Substitutions in a helical minibinder against a bacterial DUF4178 domain-containing protein

The starting design was a 65-residue minibinder with two helices, both lying against the target, a bacterial DUF4178 domain-containing protein. All structures and outcomes here were computed, so the verdicts reflect predictions and no measured affinities.

Target sequence: MKKEVHCPSCGAPVVFQSAASVLAVCEYCGSTLVRHDLDLENVGKMAQLQADGSPLQLRAEGRYRGDSFTVVGRIQLRFEKGLWNEWHLLFNDQRSGWLGEAAGIYAVSFLSEVKEGIPKFEALHPGQAVILRKASYEVINVEKAFCIGGEGELPFEIGPGYEAPVADLAGPGRQFATLDYSEDPPLIYMGEYAEFEELHLSGLKEFDGW

Starting design: MLTFQEVYDNLVDAIFKIWGEFLEARKNAPSKKDAKEAYRIHKVKKDGAFDTFMAGLEAPREAKR

This is the structural model for those sequences.
């Protein structure tokens, strides 16, 4: 269900495409807006997004395992070696998903209800085994991600300077998981690496018709 | 013998380097045909970087032959 409200800073219409979204960046003035039922609160502005060569943009469309999605939001993050994006995907069945993107590498993931066997962040190290849903994952990266900014709509609140302790895990085959320790208990995202062409993307920036 | 973290760091360094090379090649491409070729080369290099990463993950678990 789509809901339309107005930006409290500039008056422009703000349309939430997902009932799960609680944050939107106003397309007109750039204000970060947090939704409280039918009211919007302006919580400031994030830093300007940085050019990273990504072909993706808001309102791009694609498919994952036969299910169609629209790109409705983005978070750009910085880690030691570069930039990455987490694109908020809204599927036709109203699921929220995430398309991780760094330097032409893609992964699709979804929030999981797994709650067991999650080590404390301070105990994690690369090479460590973690069991999720009875499958063995291996910790491949542990660091604190720094949010540069975002656009569109998101299903959680973030603000300027948001920082999350995260661990990336590789499972069997192309399986992938991320442990997000910004909450207690941690948020667990599970999914898989995907080739760019497998997503059947359209509505891209300079790459329409690729 | 490289540690797990070193193998991963090498992959990340490689994929960002390969991406930067692609963006520069695309920026300088004189035609769409040349830009498509730059993308093809990028994919080949990316696939090679992942092959090296996978080989490196196996090395810490087994003796080199």
């Amino acid at each position: 269900m789509k809901k339309e409200v107005h930006c409290p800073s500039c008056g422009a219409p703000v349309v939430f495409q997902s009932a799960a979204s609680v944050l939107a960046v106003c397309e007109y003035c750039g204000s970060t807006l947090v939704r409280h039922d039918l009211d919007l609160e302006n919580v400031g502005k994030m830093a300007q997004l940085q050019a990273d060569g990504s072909p993706l943009q808001l309102r791009a469309e694609g498919r994952y395992r036969g299910d169609s999605f629209t790109v409705v939001g983005r978070i750009q993050l910085r880690f030691e070696k570069g930039l990455w994006n987490e694109w908020h995907l809204l599927f036709n069945d109203q699921r929220s998903g995430w398309l991780g993107e760094a330097a032409g590498i893609y992964a699709v993931s979804f929030l999981s209800e797994v709650k067991e066997g999650i080590p404390k962040f301070e105990a994690l190290h690369p090479g460590q085994a973690v069991i999720l849903r009875k499958a063995s994952y291996e910790v491949i990266n542990v660091e604190k991600a720094f949010c540069i900014g975002g656009e569109g709509e998101l299903p959680f609140e973030i603000g300027p300077g948001y920082e999350a302790p995260v661990a990336d895990l590789a499972g069997p085959g192309r399986q992938f998981a991320t442990l997000d320790y910004s909450e207690d208990p941690p948020l667990i995202y599970m999914g898989e690496y995907a080739e760019f062409e497998e997503l059947h993307l359209s509505g891209l920036k300079e790459f329409d018709g690729w | 013998m490289l540690t797990f973290q070193e193998v991963y760091d090498n992959l990340v360094d490689a994929i960002f380097k390969i991406w930067g090379e692609f963006l520069e090649a695309r920026k300088n491409a004189p035609s769409k045909k040349d830009a498509k070729e730059a993308y093809r080369i990028h994919k080949v290099k990316k696939d090679g970087a992942f092959d090296t990463f996978m080989a490196g993950l196996e090395a810490p678990r087994e003796a080199k032959r």

Helix 1 made most of the contacts. Binder F4 and Y8 rested on the target strand around I140, while V12, I15, F16 and W19 covered target F79, A103, G104 and I105. Binder D13 formed a salt bridge with target K81. From helix 2, binder Y39, K43, K46 and R61 made polar contacts with the target's E138, E195 and E197. Each variant was compared with the parent sequence, meaning the best design up to that point. All substitutions were in the binder.

Variant 1. F50R replaced a helix 2 phenylalanine that lay against target I105. The calculation strongly disfavored it. No reliable binding pose emerged, plausibly because a charged side chain was a poor partner for the nonpolar isoleucine.

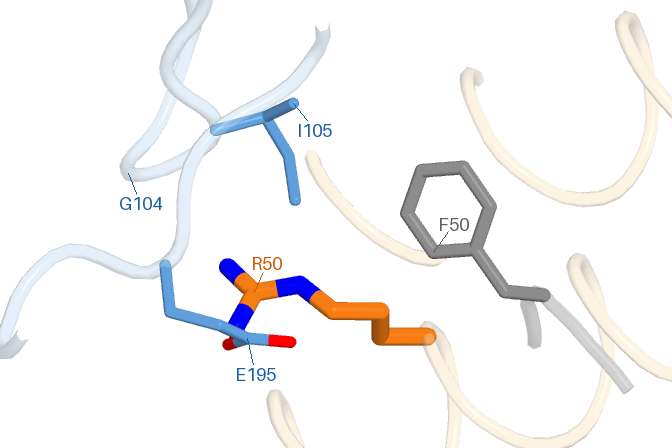
F50R beside target G104, I105 and E195, with the old side chain in gray, the new one in orange and target residues in blue. Here and below, any dashes link polar atoms that lie close in one sampled model; the description keeps to bonds found in a majority of the models.

Variant 2. F50L put leucine at the same site next to target I105. The calculation was essentially indifferent, and the parent sequence was kept. L50 preserved the I105 contact, suggesting that a nonpolar side chain could serve here without an aromatic ring.

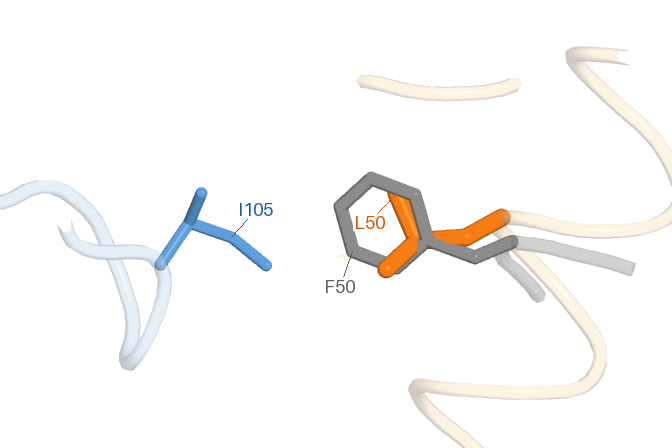
F50L with target I105.

Variant 3. D9T, L23F and Y39F altered residues that touched target K81, touched target G53 and hydrogen-bonded to target E197, respectively. The set was heavily disfavored, and the binder could not be placed with confidence. F39 lacked the hydroxyl needed for the hydrogen bond, and F23 may have crowded the target loop, but their effects could not be separated.

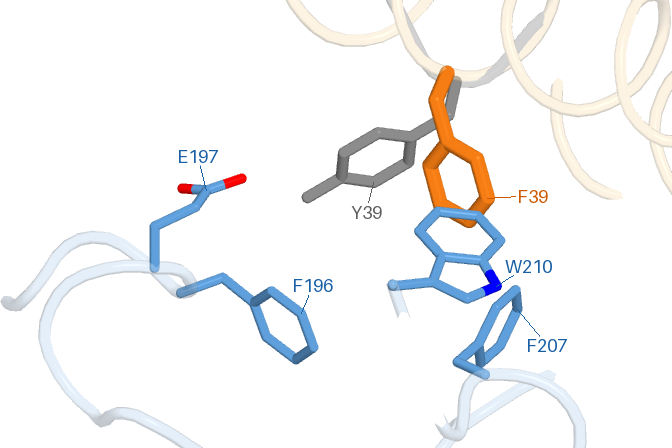
Y39F overlaid on the parent's pose, near target F196, E197, F207 and W210.

Variant 4. D9A changed the aspartate beside target K81, and F16I changed the ring lying over target F79, G82 and A103. The calculation disfavored the pair. A9 made no lasting contact, I16 reached only target K81, and binder W19 lost its hydrogen bond to the backbone of target D52. A shorter, branched side chain at 16 probably covered this patch less well, although D9A may have contributed.

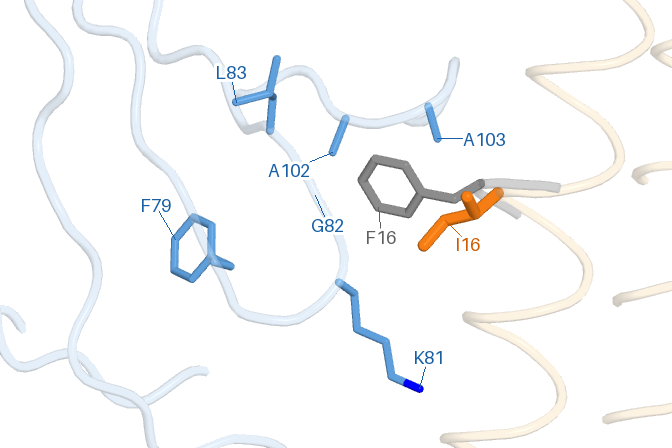
F16I with target F79, K81, G82 and A103.

Variant 5. D9A was combined with W19F and K43H. D9 had touched target K81, and K43 had paired with target E197. W19 had covered target G53, A103 and G104 while hydrogen-bonding to the D52 backbone. This variant was strongly disfavored and gave no dependable pose. Phenylalanine lacks the indole NH and histidine is mostly uncharged, so two polar links may have gone at once.

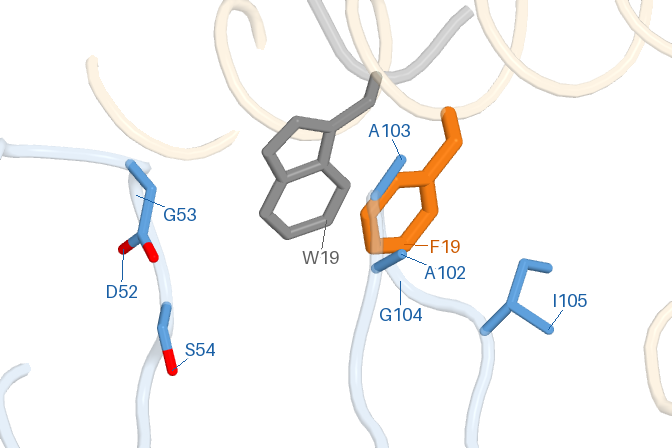
W19F superimposed on the parent's pose, with target D52, G53, A103 and G104.

Variant 6. F16L and L23F exchanged two helix 1 side chains, the first facing target F79, G82 and A103 and the second facing target G53. The calculation disfavored the swap by a wide margin. The complex was too uncertain to interpret, though keeping the same overall composition was evidently not enough, which suggested that shape at each site mattered.

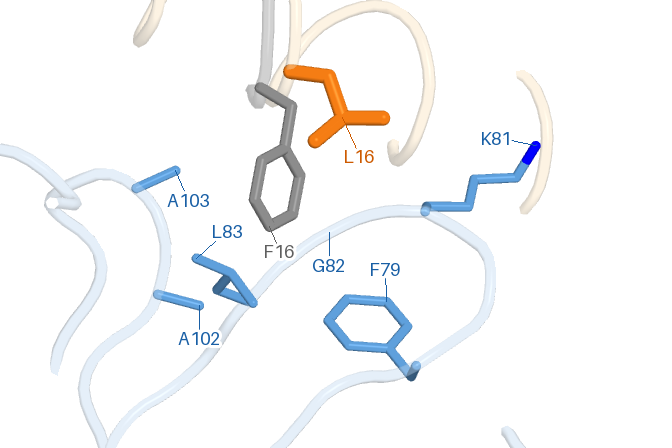
F16L laid over the parent's pose, near target F79, G82 and A103.

Variant 7. K33E, H42W and R61M all fell in helix 2. K33 had no persistent target partner, H42 grazed target A103, and R61 formed a salt bridge with target E138. The calculation favored this variant, which became the parent sequence. W42 settled against target G104, while neither E33 nor M61 held a contact, and binder W19 slipped off target G53. A broad ring suits the exposed backbone of a glycine and may have helped, but no substitution was tested alone.

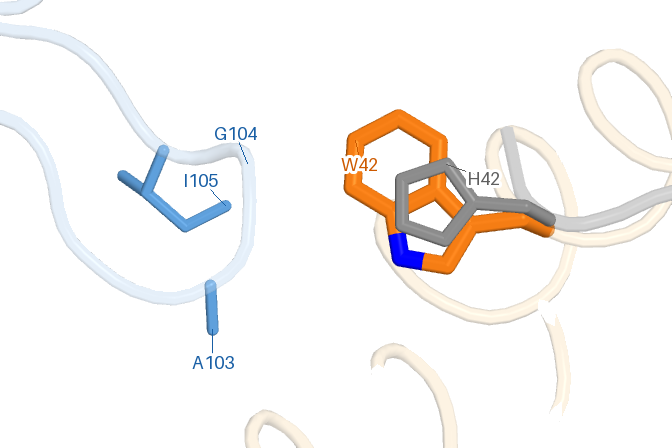
H42W with target A103, G104 and I105.

Variant 8. L11F enlarged a helix 1 residue that had made no consistent contact with the target. It was strongly favored and was carried forward. F11 reached target I105, which binder F50 no longer touched. Binder Y8 gained a hydrogen bond to target N141, I15 picked up target A103, and W19 returned to target G53, although R26 left target F207. The larger ring probably filled a nonpolar gap and seated helix 1 more closely.

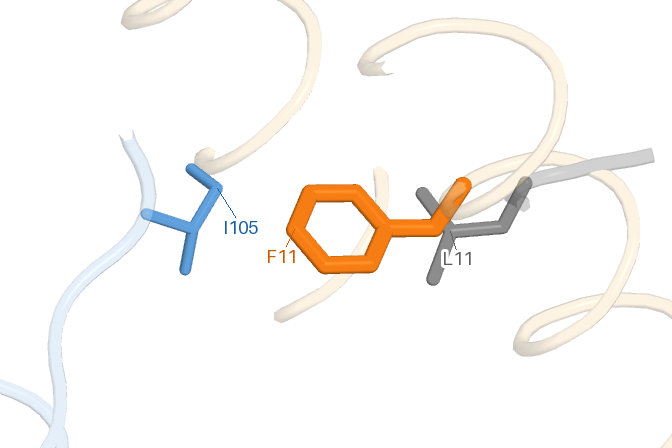
L11F with target I105.

Variant 9. Y8L, R26M and F50S were made together. In the parent sequence, Y8 lay on target I140 and hydrogen-bonded to N141, R26 touched target W210, and F50 now rested on target Y193. The calculation came out strongly against them. L8 only brushed its former partners, M26 met target F207, and S50 lost touch with the target. Binder F11 also left target I105. Removing two aromatic rings likely loosened the interface.

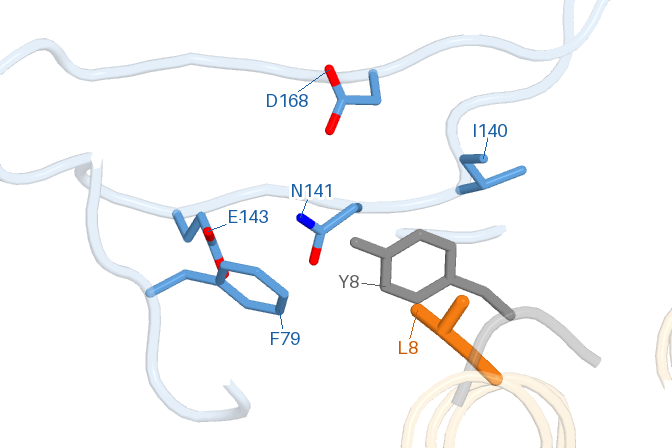
Y8L with target F79, I140 and N141.

Variant 10. M1G removed the N-terminal side chain, which had no regular target partner. It was neither favored nor disfavored and was not kept. G1 made no contact either, consistent with a terminus outside the interface.

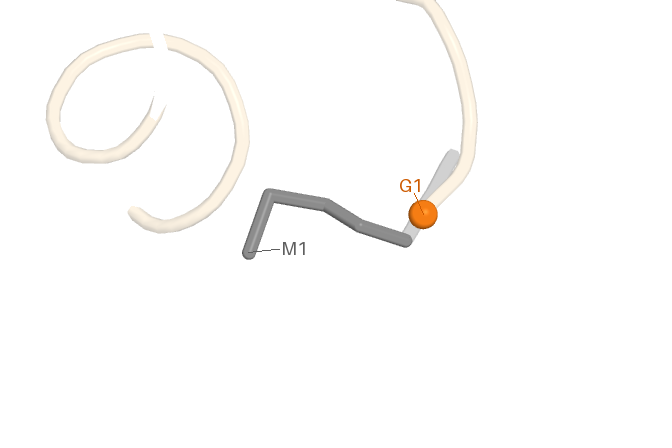
M1G, with no target residue near enough to be drawn.

Variant 11. F4S replaced a ring against target G127, E138 and I140, and M54Q replaced a methionine against target R174. The result was about level with the parent sequence, which was retained. S4 hydrogen-bonded to target E138 and Q54 to the backbone of target G173, while binder Y8 lost its bond to target N141. The new polar contacts may have offset the losses.

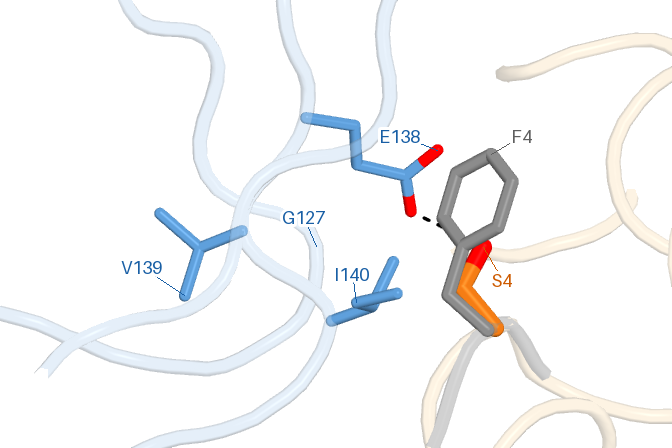
F4S with target G127, E138 and I140.

Variant 12. Y39L and W42F accompanied M54Q. Y39 had hydrogen-bonded to target E197 and touched W210, W42 had covered target G104, and M54 had met target R174. This combination was disfavored by the calculation. L39 kept the W210 contact without the hydrogen bond, F42 stayed on G104, and Q54 again bonded to the target's G173 backbone. Since M54Q had appeared in a neutral variant, the missing hydroxyl or the smaller ring was the likelier cause.

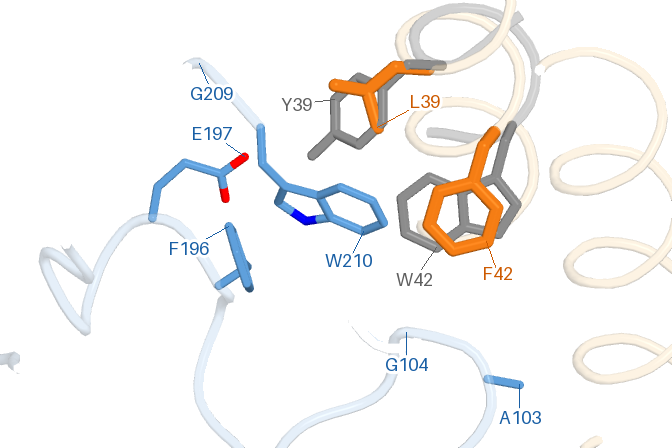
Y39L and W42F with target G104, E197 and W210.

Variant 13. V44T added a hydroxyl at a helix 2 position with no stable target contact. The calculation showed no real preference, and the parent sequence stood. T44 was similar in size to valine and likewise did not engage the target.

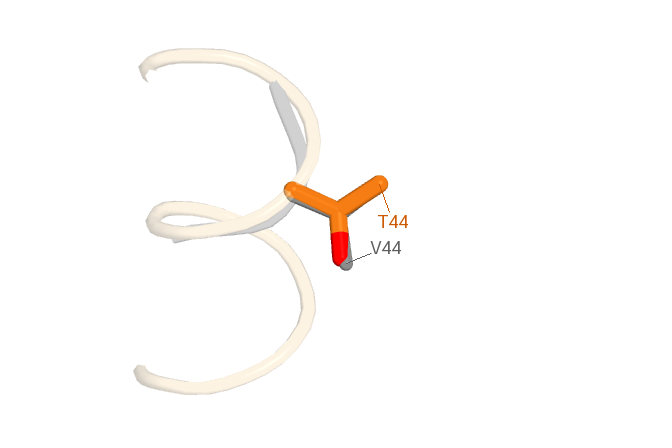
V44T, with no target residue within drawing range.

Variant 14. D9T, on its own, replaced the aspartate touching target K81. It left the outcome about unchanged and was not adopted. T9 made only glancing contact with K81, probably at little cost because binder D13 supplied the salt bridge. This made D9T an unlikely main cause of the result in variant 3, although the parent sequence had since changed.

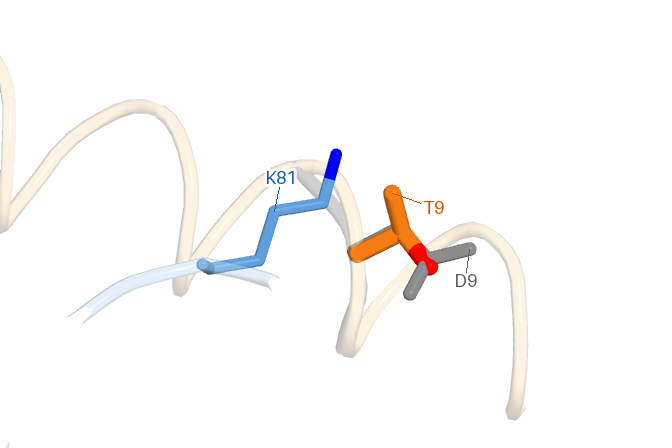
D9T with target K81.

Variant 15. V12I, F50R and L57Y changed residues that lay against target F79 and K81, rested on target Y193, and skimmed target I140 and A170, respectively. The calculation disfavored the trio. I12 kept its partners and Y57 contacted target E138, I140 and A170, but R50 hardly reached target Y193 and E195. Binder F4 lost target I140, and F11 lost target I105. Arginine at 50 was a suspect, given variant 1, though Y57 may also have displaced F4.

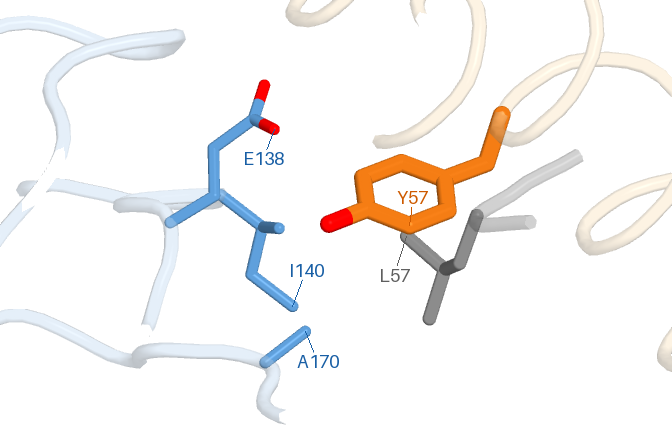
L57Y with target E138, I140 and A170.

Variant 16. Y8F, F16W and F50Y exchanged one aromatic residue for another at each site. Y8 had contacted target I140 and N141, F16 had covered target F79, G82, L83, A102 and A103, and F50 had touched target Y193. The variant was markedly disfavored. F8 stayed in place without the N141 hydrogen bond, W16 lost F79 and A102, and Y50 remained on Y193. The lost bond and a poorer fit at 16 were both plausible causes.

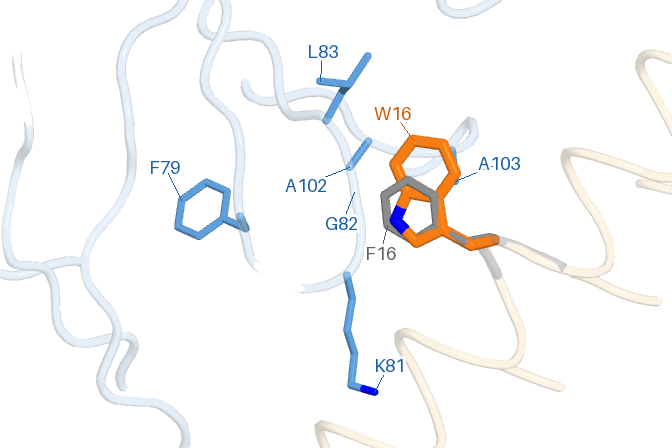
F16W with target F79, G82, L83, A102 and A103.

Variant 17. D13E, I15Y and F50N altered the salt bridge to target K81, a contact with target A103 and I105, and the ring on target Y193. The calculation strongly disfavored them and found no trustworthy pose. Tyrosine may have been too large at 15, and asparagine too small and polar at 50, but there were no contacts to test either idea against.

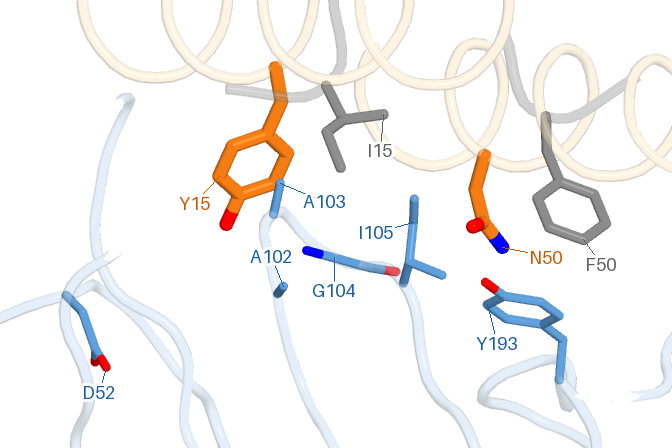
I15Y and F50N with target A103, I105 and Y193.

Variant 18. V44T was paired with P60A, both at helix 2 positions lacking a sustained target contact. The pair was favored by the calculation and became the parent sequence. Neither new residue engaged the target, but binder M61 reached target A170, K64 reached target E138, and R26 regained target F207. V44T alone had been neutral, which pointed to P60A or the combination. Removing a helix-breaking proline probably let the end of helix 2 lie along the target.

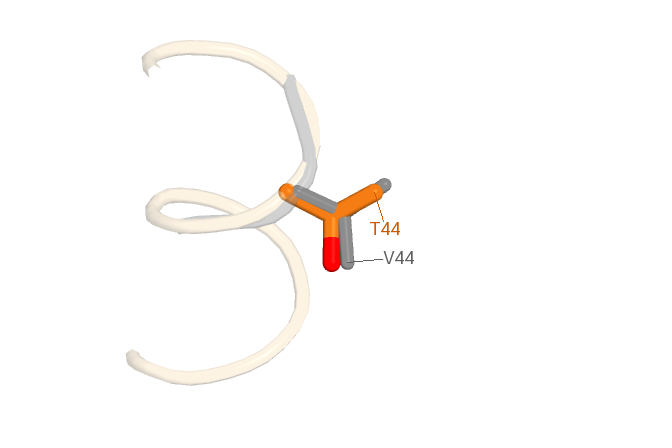
V44T, shown without target residues because none lay close enough.

Variant 18 was the best design overall, carrying L11F, K33E, H42W, V44T, P60A and R61M. The calculation strongly favored it over the start, and its interface was predicted with confidence.

Final design: MLTFQEVYDNFVDAIFKIWGEFLEARKNAPSKEDAKEAYRIWKTKKDGAFDTFMAGLEAAMEAKR

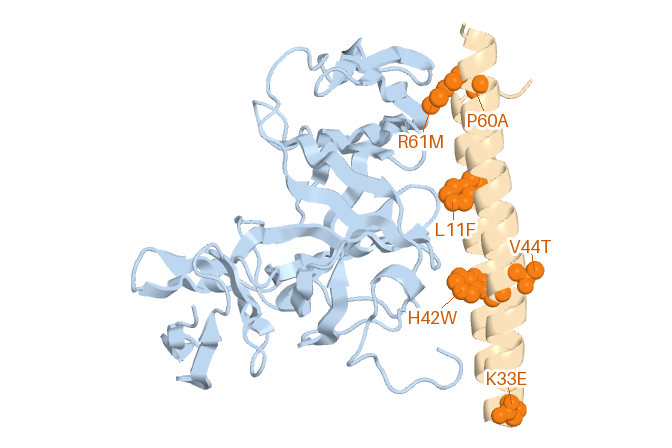
The final complex, with the target in pale blue, the binder in pale orange and side chains that differ from the start as orange spheres.

Against this target, the predictions favored a closely fitted nonpolar face on helix 1. Phenylalanine at binder position 11, against target I105, gave the clearest single gain. The best design also kept V12 and F16 by target F79, I15 by target A103 and I105, and W19 and W42 over target G104. Position 50 suited a nonpolar side chain, with leucine tolerated in the starting design.

Around this core, the favored designs had side chains able to hydrogen-bond: binder Y8 to target N141, W19 to the target's D52 backbone and Y39 to target E197. Binder D13, K46 and K64 supplied opposite charges for target K81, E195 and E138, and alanine in place of proline appeared to suit the end of helix 2. Positions 1, 9 and 44 tolerated the single changes tried.

The predictions argued most directly against arginine at 50. Variants that replaced F16, put phenylalanine at 23, or removed the hydrogen-bonding groups of Y8, W19 or Y39 were also all disfavored, although each carried other substitutions too.